Mutating a minibinder against a Bacillota CBS domain protein

The target is a CBS domain protein from Bacillota.

Target sequence: MIVKDVMSSHVATVNEQDTVSNAAEIMCRHDIGVLPVMKNGNKLVGMLTDRDIVLRCVADKRDQENCKVGEIMTSTTLSIDPNKSLAEALQMMSNHQVKRLAVTENGKLSGIVSLSDIARIRSGAETAKALCEISMP

Starting binder sequence: PSIEALEEMIKRLKHMIRFVENLLENIEEDYDDITREEAEFLIEVLTMAREMVEEELRRAKRANQ

Co-folded model of the target and the binder:
């Protein structure tokens, strides 16, 4: 089982120069709590969550019409290829203490994979064991 | 796989288990998209994998004696 099998594809994104208000509108429209943050439309530079907006914009009493996504986002360079195993994804999340990874292929964003996506593969113990088999020979 | 490889795999699995256990202990239901049930399931699966590799390590050590 590989990252592509469980990742969220068709991912809405924002630019780091967009306002937090614009990002919140996109989250609301797509019913999602996380957005990859792009620079110049093509370079992944971070991730923005609804929690980031609450904790780093609203709680700090910043003006969400003037606050930029890049000012409050979680900066990350972490990505994984969609053909990697779920064990490799878990290893990377654990090593870097993150709950999500951007999925990139040939420099392009293909999706997002999360701990929740991996946990949703609950179609029996054999499917769950396949989750970790690739860390074994 | 070598005894060293099996030991490294166990170390990695323990680290992943600890990571998810810490998440479970600190789940904030309003802000986290992983549920308690999902975290518990991941811990169960990772623990099963660790136990399998630990058994393989025991077999490898007996074979070397």
């Amino acid at each position: 089982m590989i990252v592509k099998d469980v990742m969220s594809s068709h991912v809405a994104t924002v630019n780091e120069q967009d306002t937090v208000s614009n990002a919140a509108e996109i989250m609301c429209r797509h019913d999602i709590g996380v957005l990859p943050v792009m620079k110049n439309g093509n370079k992944l530079v971070g991730m923005l969550t609804d929690r980031d907006i609450v904790l780093r914009c609203v709680a700090d009493k910043r003006d969400q019409e003037n606050c930029k996504v890049g000012e409050i986002m979680t900066s990350t360079t972490l990505s994984i290829d969609p053909n990697k195993s779920l064990a490799e994804a878990l290893q990377m999340m654990s090593n870097h203490q993150v709950k999500r990874l951007a999925v990139t292929e040939n420099g392009k964003l293909s999706g997002i994979v999360s701990l929740s996506d991996i946990a949703r593969i609950r179609s029996g113990a054999e499917t769950a064991k396949a989750l970790c088999e690739i860390s074994m020979p | 796989p070598s005894i060293e490889a099996l030991e490294e795999m166990i170390k990695r699995l323990k680290h992943m288990i600890r990571f998810v256990e810490n998440l479970l202990e600190n789940i904030e239901e309003d802000y986290d998209d992983i549920t308690r049930e999902e975290a518990e399931f991941l811990i169960e699966v990772l623990t099963m994998a660790r136990e399998m590799v630990e058994e393989e390590l025991r077999r490898a050590k007996r074979a070397n004696q």

All structures here are predictions, and every binding outcome is computed from them rather than measured.

Candidate 1. Phe19Leu + Met48Tyr sharply decreases predicted affinity, so the starting binder remains the working design. Phe19, on binder helix 1, rests against target Met93, Ser94, Gln97 and Leu115, while Met48, on helix 2, has no consistent partner. The mutant cannot be placed reliably on the target. Leucine may be too small to replace the ring, but the bulky new tyrosine could also be responsible.

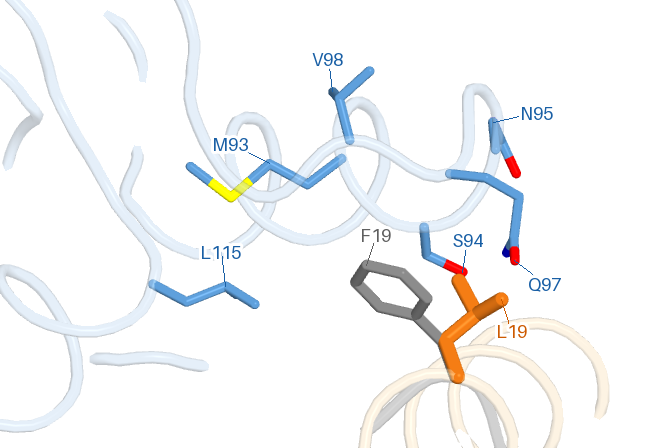
Phe19Leu overlaid on the earlier design's pose, with the old side chain gray, the new one orange, and target residues including Met93, Ser94, Gln97 and Leu115 blue. The close-ups each come from a single predicted structure, whose polar contacts are dashed; only those that persist from model to model count as bonds in the text.

Candidate 2. Phe19Trp + Phe41Tyr leaves predicted affinity about the same and is not kept. Trp19 retains the phenylalanine's partners and adds target Val98. On binder helix 2, Tyr41 still touches target Ala119 but trades packing against Ile121 and Arg122 for hydrogen bonds to the backbone of Ile121 and Gly124. Both sites appear to accept another aromatic residue.

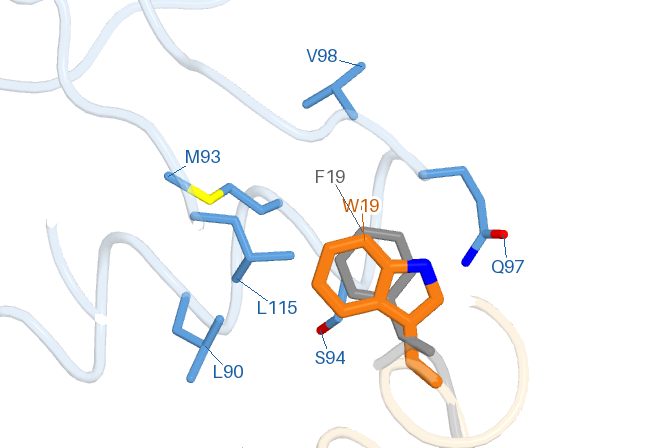
Phe19Trp beside target Met93, Ser94, Gln97, Val98 and Leu115.

Candidate 3. With Ala39Leu + Arg50Lys, predicted affinity holds level, and the working design stands. Neither helix 2 position engages the target before or after, which probably explains the tolerance. Elsewhere, the binder loop gains polar contacts with target Arg51, Lys99 and Arg100, while some packing against target Ser94 and Arg122 disappears.

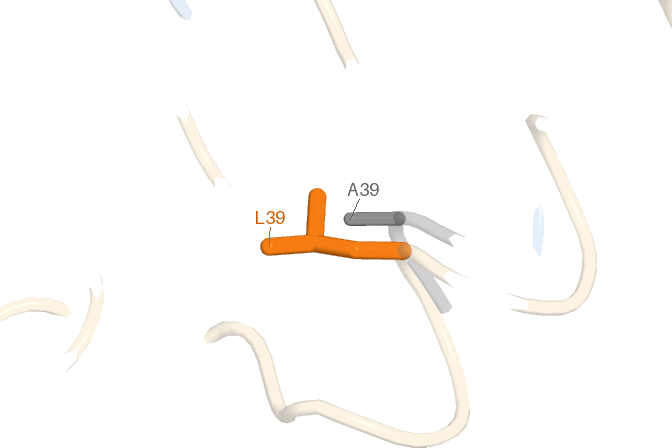
Ala39Leu, with no target residue near enough to draw.

Candidate 4. Arg12Ile + Tyr31Phe increases predicted affinity and becomes the working design. On binder helix 1, Ile12 lies against target Gln91, as the arginine does. In the binder loop, the ring at position 31 loses its hydroxyl and shifts from target Arg51 to Val54. Phenylalanine may suit that nonpolar neighbour, and isoleucine has less flexibility to give up on binding than arginine, but neither mutation can take the credit alone.

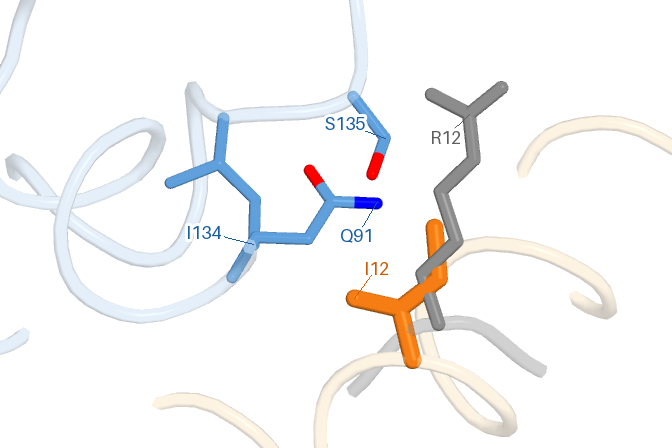
Arg12Ile with target Gln91, Ile134 and Ser135.

Candidate 5. Pro1Lys + Met52Ser makes no appreciable difference to predicted affinity and is set aside. At the binder's N-terminus, proline's contact with target Met136 gives way to a lysine that only grazes Ile134. On helix 2, the short Ser52 loses methionine's packing against target Lys129 and Cys132, and binder Met9 also leaves target Met136. These contacts seem dispensable.

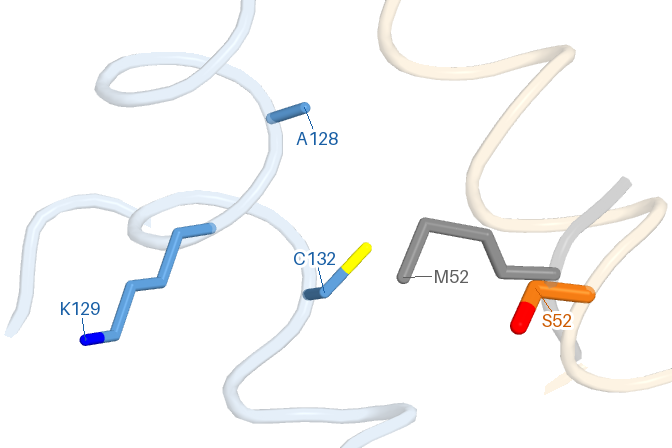
Met52Ser near target Ala128, Lys129 and Cys132.

Candidate 6. Leu42Val + Ala49Val, both on helix 2, brings a large decrease in predicted affinity and is dropped. Binder Leu42 spans target Leu115, Ile118 and Ala119, whereas valine reaches only Ala119. Val49 keeps target Ala128 and adds Cys132, but binder Val45 and Met52 lose target Gly124 and Cys132, respectively. An underfilled hydrophobic patch at 42 is a plausible cause, as are crowding at 49 and valine's modest helix propensity.

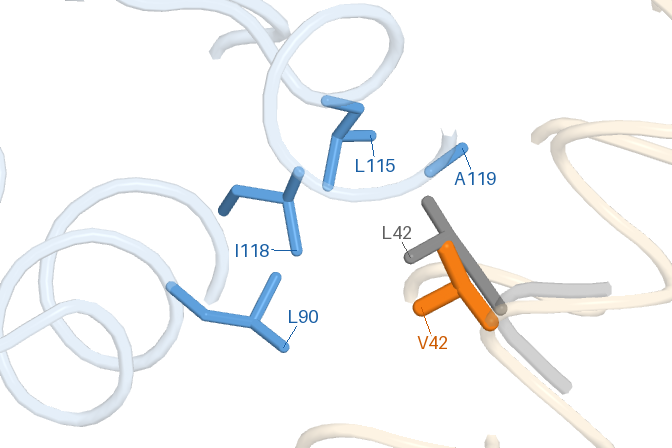
Leu42Val among target Leu90, Leu115, Ile118 and Ala119.

Candidate 7. After Asp32Lys + Glu38Gln, predicted affinity decreases, and neither mutation is retained. Binder loop residue Asp32 forms a salt bridge with target Lys99, while Lys32 finds no lasting partner. On helix 2, Gln38 stays against target Ser116 and Ala119 but lacks glutamate's hydrogen bond to Ser116 and salt bridge to Arg120. Although binder Asp33 picks up Lys99, removing negative charge beside this basic surface is probably costly.

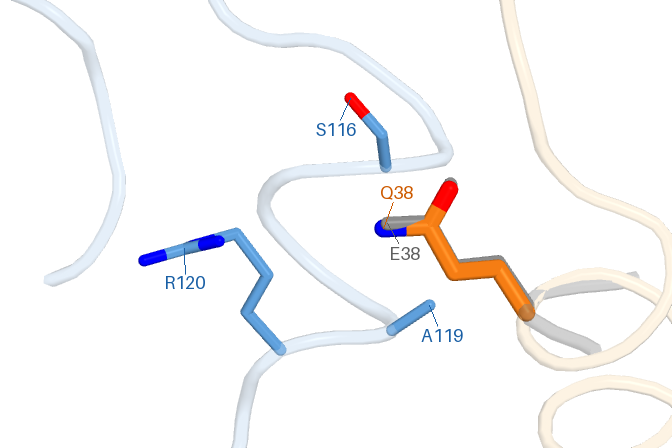
Glu38Gln with target Ser116, Ala119 and Arg120.

Candidate 8. Leu23Ile + Asp33Glu is roughly neutral for predicted affinity and is not adopted. On binder helix 1, either isomer at position 23 leans on target Lys99. In the loop, Asp33 packs and forms a salt bridge with target Arg100, whereas the longer Glu33 merely brushes Arg100 and Ser116. That particular bridge may be expendable as long as a negative charge stays nearby.

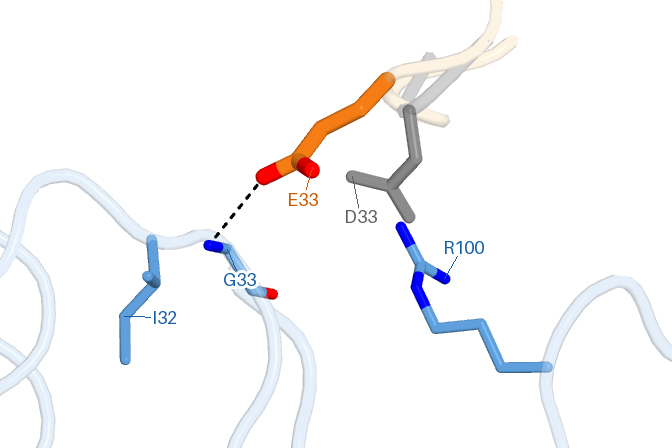
Asp33Glu near target Ile32, Gly33 and Arg100.

Candidate 9. Asp33Ile + Val53Leu decreases predicted affinity, leaving the working design as it is. Ile33 touches target Lys99, Arg100 and Ser114 but cannot form aspartate's salt bridge. Position 53, on binder helix 2, contacts target Cys132 either way. Given the tolerance for glutamate at 33, the lost charge is a reasonable suspect, though the larger Leu53 is not cleared.

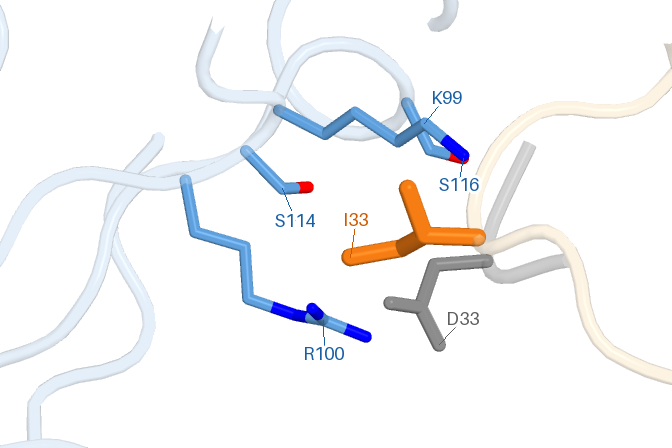
Asp33Ile beside target Lys99, Arg100, Ser114 and Ser116.

Candidate 10. For Phe31Ala + Asp32Lys, predicted affinity decreases, and the pair is discarded. Ala31 loses the ring's contact with target Val54, and position 32 swaps its salt bridge with target Lys99 for one with Asp50. Binder Glu28 also loses its bridge to target Arg51. The new pairing apparently fails to make up for the missing ring, the reversed loop charge, or both.

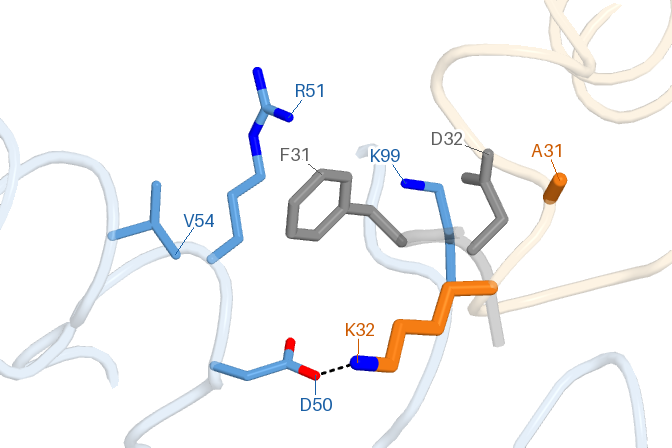
Phe31Ala + Asp32Lys with target Asp50, Arg51, Val54 and Lys99.

Candidate 11. Phe19Leu + Asp33Asn produces a steep decrease in predicted affinity and is rejected. The mutations remove the ring facing target Met93 and Leu115 and the charge facing Arg100. No dependable binding pose emerges, so the new contacts are unknown. Candidate 1 shares both Phe19Leu and this result, which points to a need for the ring, although leucine is not tested alone.

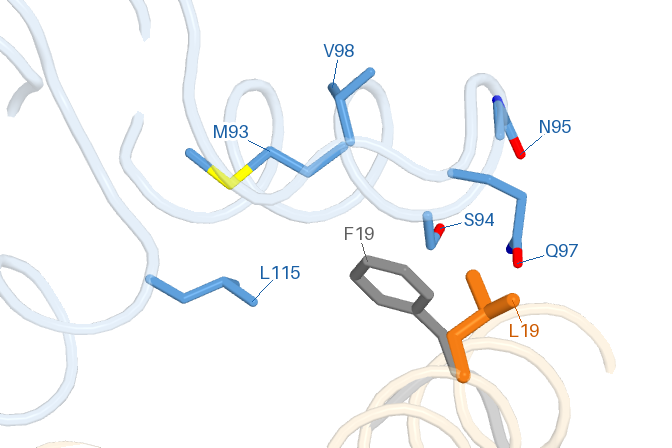
Phe19Leu superimposed on the earlier design's pose, near target Met93, Ser94, Gln97 and Leu115.

Candidate 12. With Met9Lys + Met16Asp, predicted affinity increases, and both helix 1 mutations join the working design. Met9 lies against target Ser135 and Met136; Lys9 instead runs along Cys132 and Ile134 and hydrogen-bonds to the backbone of Leu131 and Glu133. A target helix ends here, and its exposed carbonyls should suit a positive amine. Asp16 exchanges methionine's packing against target Leu90 and Gln91 for a hydrogen bond to Ser94, which also gains one from binder His15. Either set of polar contacts could account for the increase.

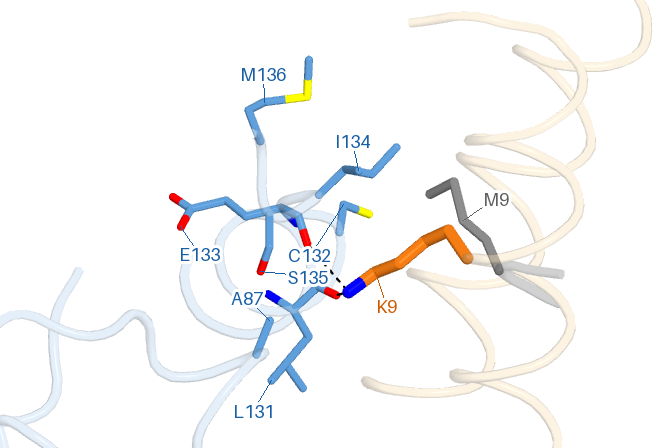
Met9Lys with target Ala87 and the stretch from Leu131 to Met136.

Candidate 13. Lys9Tyr + Asp16Phe greatly decreases predicted affinity and is not carried forward. Tyr9 preserves the packing and the bond to target Leu131 but loses the bond to Glu133. Phe16 covers target Leu90, Gln91 and Ser94 without hydrogen bonding, and binder His15 no longer packs against Ser94. As with the starting methionines, nonpolar bulk seems a poor substitute for this pair's polar contacts.

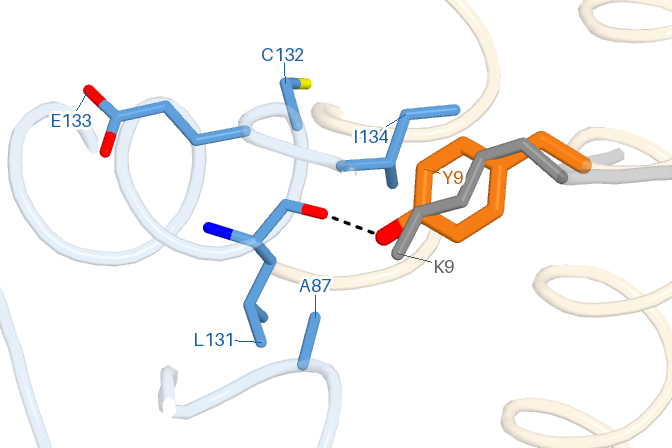
Lys9Tyr beside target Leu131, Cys132, Glu133 and Ile134.

Candidate 14. Glu38Asp + Ala49Val gives a decrease in predicted affinity, so the working design is unchanged. Asp38 keeps its charge and touches target Ala119, but seems too short to bond with Ser116 and Arg120. Further along helix 2, Val49 keeps target Ala128 and trades Leu131 for Cys132, while binder Val45, Met48 and Met52 lose contacts. Similar losses in candidate 6 suggest that valine props this stretch away from the target, so either mutation may contribute.

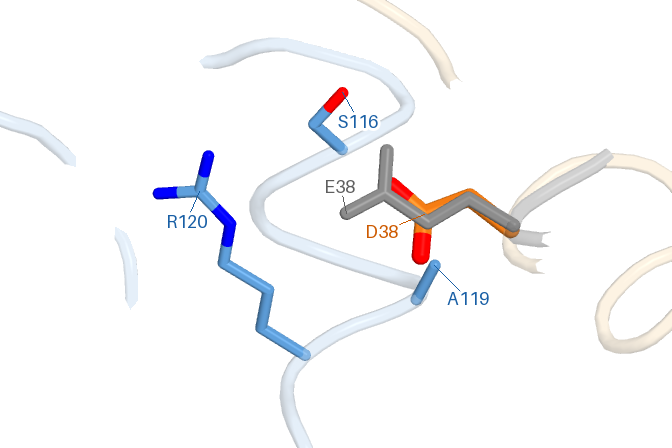
Glu38Asp near target Ser116, Ala119 and Arg120.

Candidate 15. Under Phe31Tyr + Leu46Ile, predicted affinity decreases, and both mutations are dropped. Binder Phe31 now contacts target Asp50, Arg51 and Val54, whereas tyrosine keeps only Arg51. On helix 2, Leu46 spans target Leu90 and Leu131, but isoleucine reaches only Leu90. Binder Lys9 also moves a hydrogen bond from the backbone of target Leu131 to that of Cys132. Isoleucine branches closer to the main chain and may fit between these leucines less well.

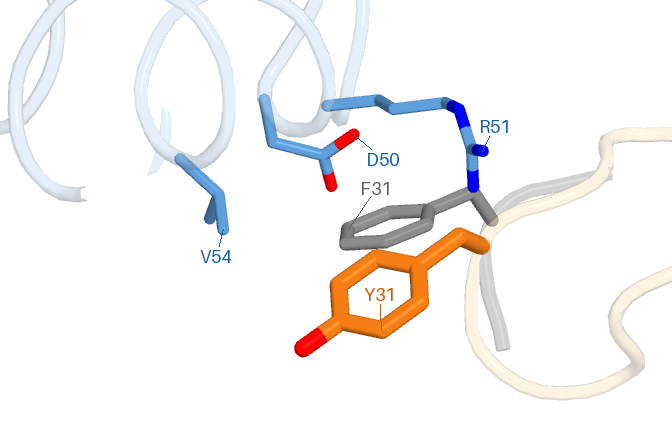
Phe31Tyr with target Asp50, Arg51 and Val54.

Candidate 16. Ala5Gln + Phe31Tyr leaves predicted affinity essentially unchanged and is not taken up. On binder helix 1, Ala5 only skims target Ile134, and glutamine adds an equally faint contact with Met136. Tyr31 again keeps only target Arg51. Unless Gln5 masks a loss, either ring serves at 31, which suggests that Leu46Ile matters more in candidate 15 and that Arg12Ile may contribute in candidate 4.

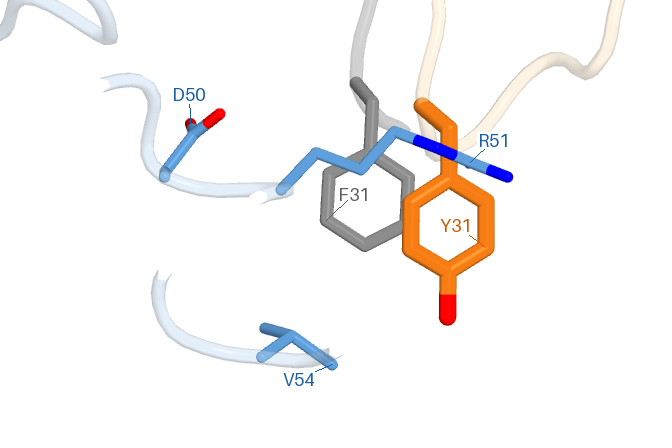
Phe31Tyr in this candidate, beside target Asp50, Arg51 and Val54.

The best design overall is candidate 12, which carries Met9Lys + Arg12Ile + Met16Asp + Tyr31Phe. Its predicted affinity is far above the starting binder's, and its interface is modelled with confidence.

Final binder sequence: PSIEALEEKIKILKHDIRFVENLLENIEEDFDDITREEAEFLIEVLTMAREMVEEELRRAKRANQ

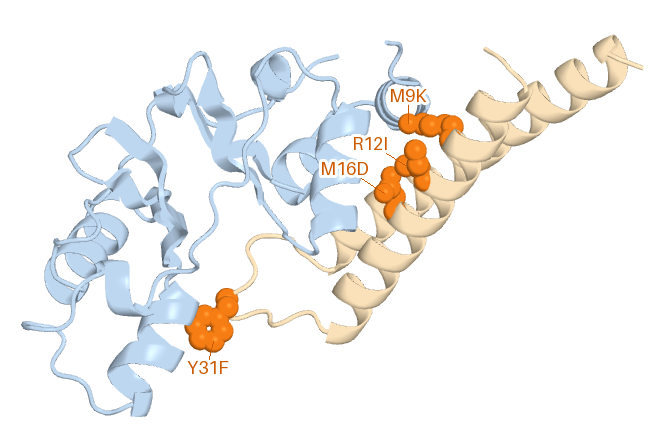
The whole final complex, with the target pale blue, the binder pale orange, and the side chains that differ from the start as orange spheres.

For this target, the predictions favor a closely fitted hydrophobic centre with polar contacts around it, although paired mutations make each position's role an inference. The centre calls for an aromatic residue at binder position 19 against target Met93 and Leu115, leucine at 42 against Leu115, Ile118 and Ala119, leucine at 46 between Leu90 and Leu131, and a small alanine at 49 facing Ala128.

Around it, they favor acids at binder positions 32 and 33 near target Lys99 and Arg100, glutamate at 38 to reach Ser116 and Arg120, and an aromatic ring at 31 near Arg51. On helix 1, the preferred combination is Lys9 at the end of a target helix, Ile12 against target Gln91, and Asp16 bonded to target Ser94. Changes to avoid, because they accompany lower predicted affinity, are shrinking positions 19, 31 or 42, placing beta-branched residues at 42, 46 or 49, removing the negative charge at 32 or 33, shortening or neutralizing Glu38, and putting aromatics at both 9 and 16.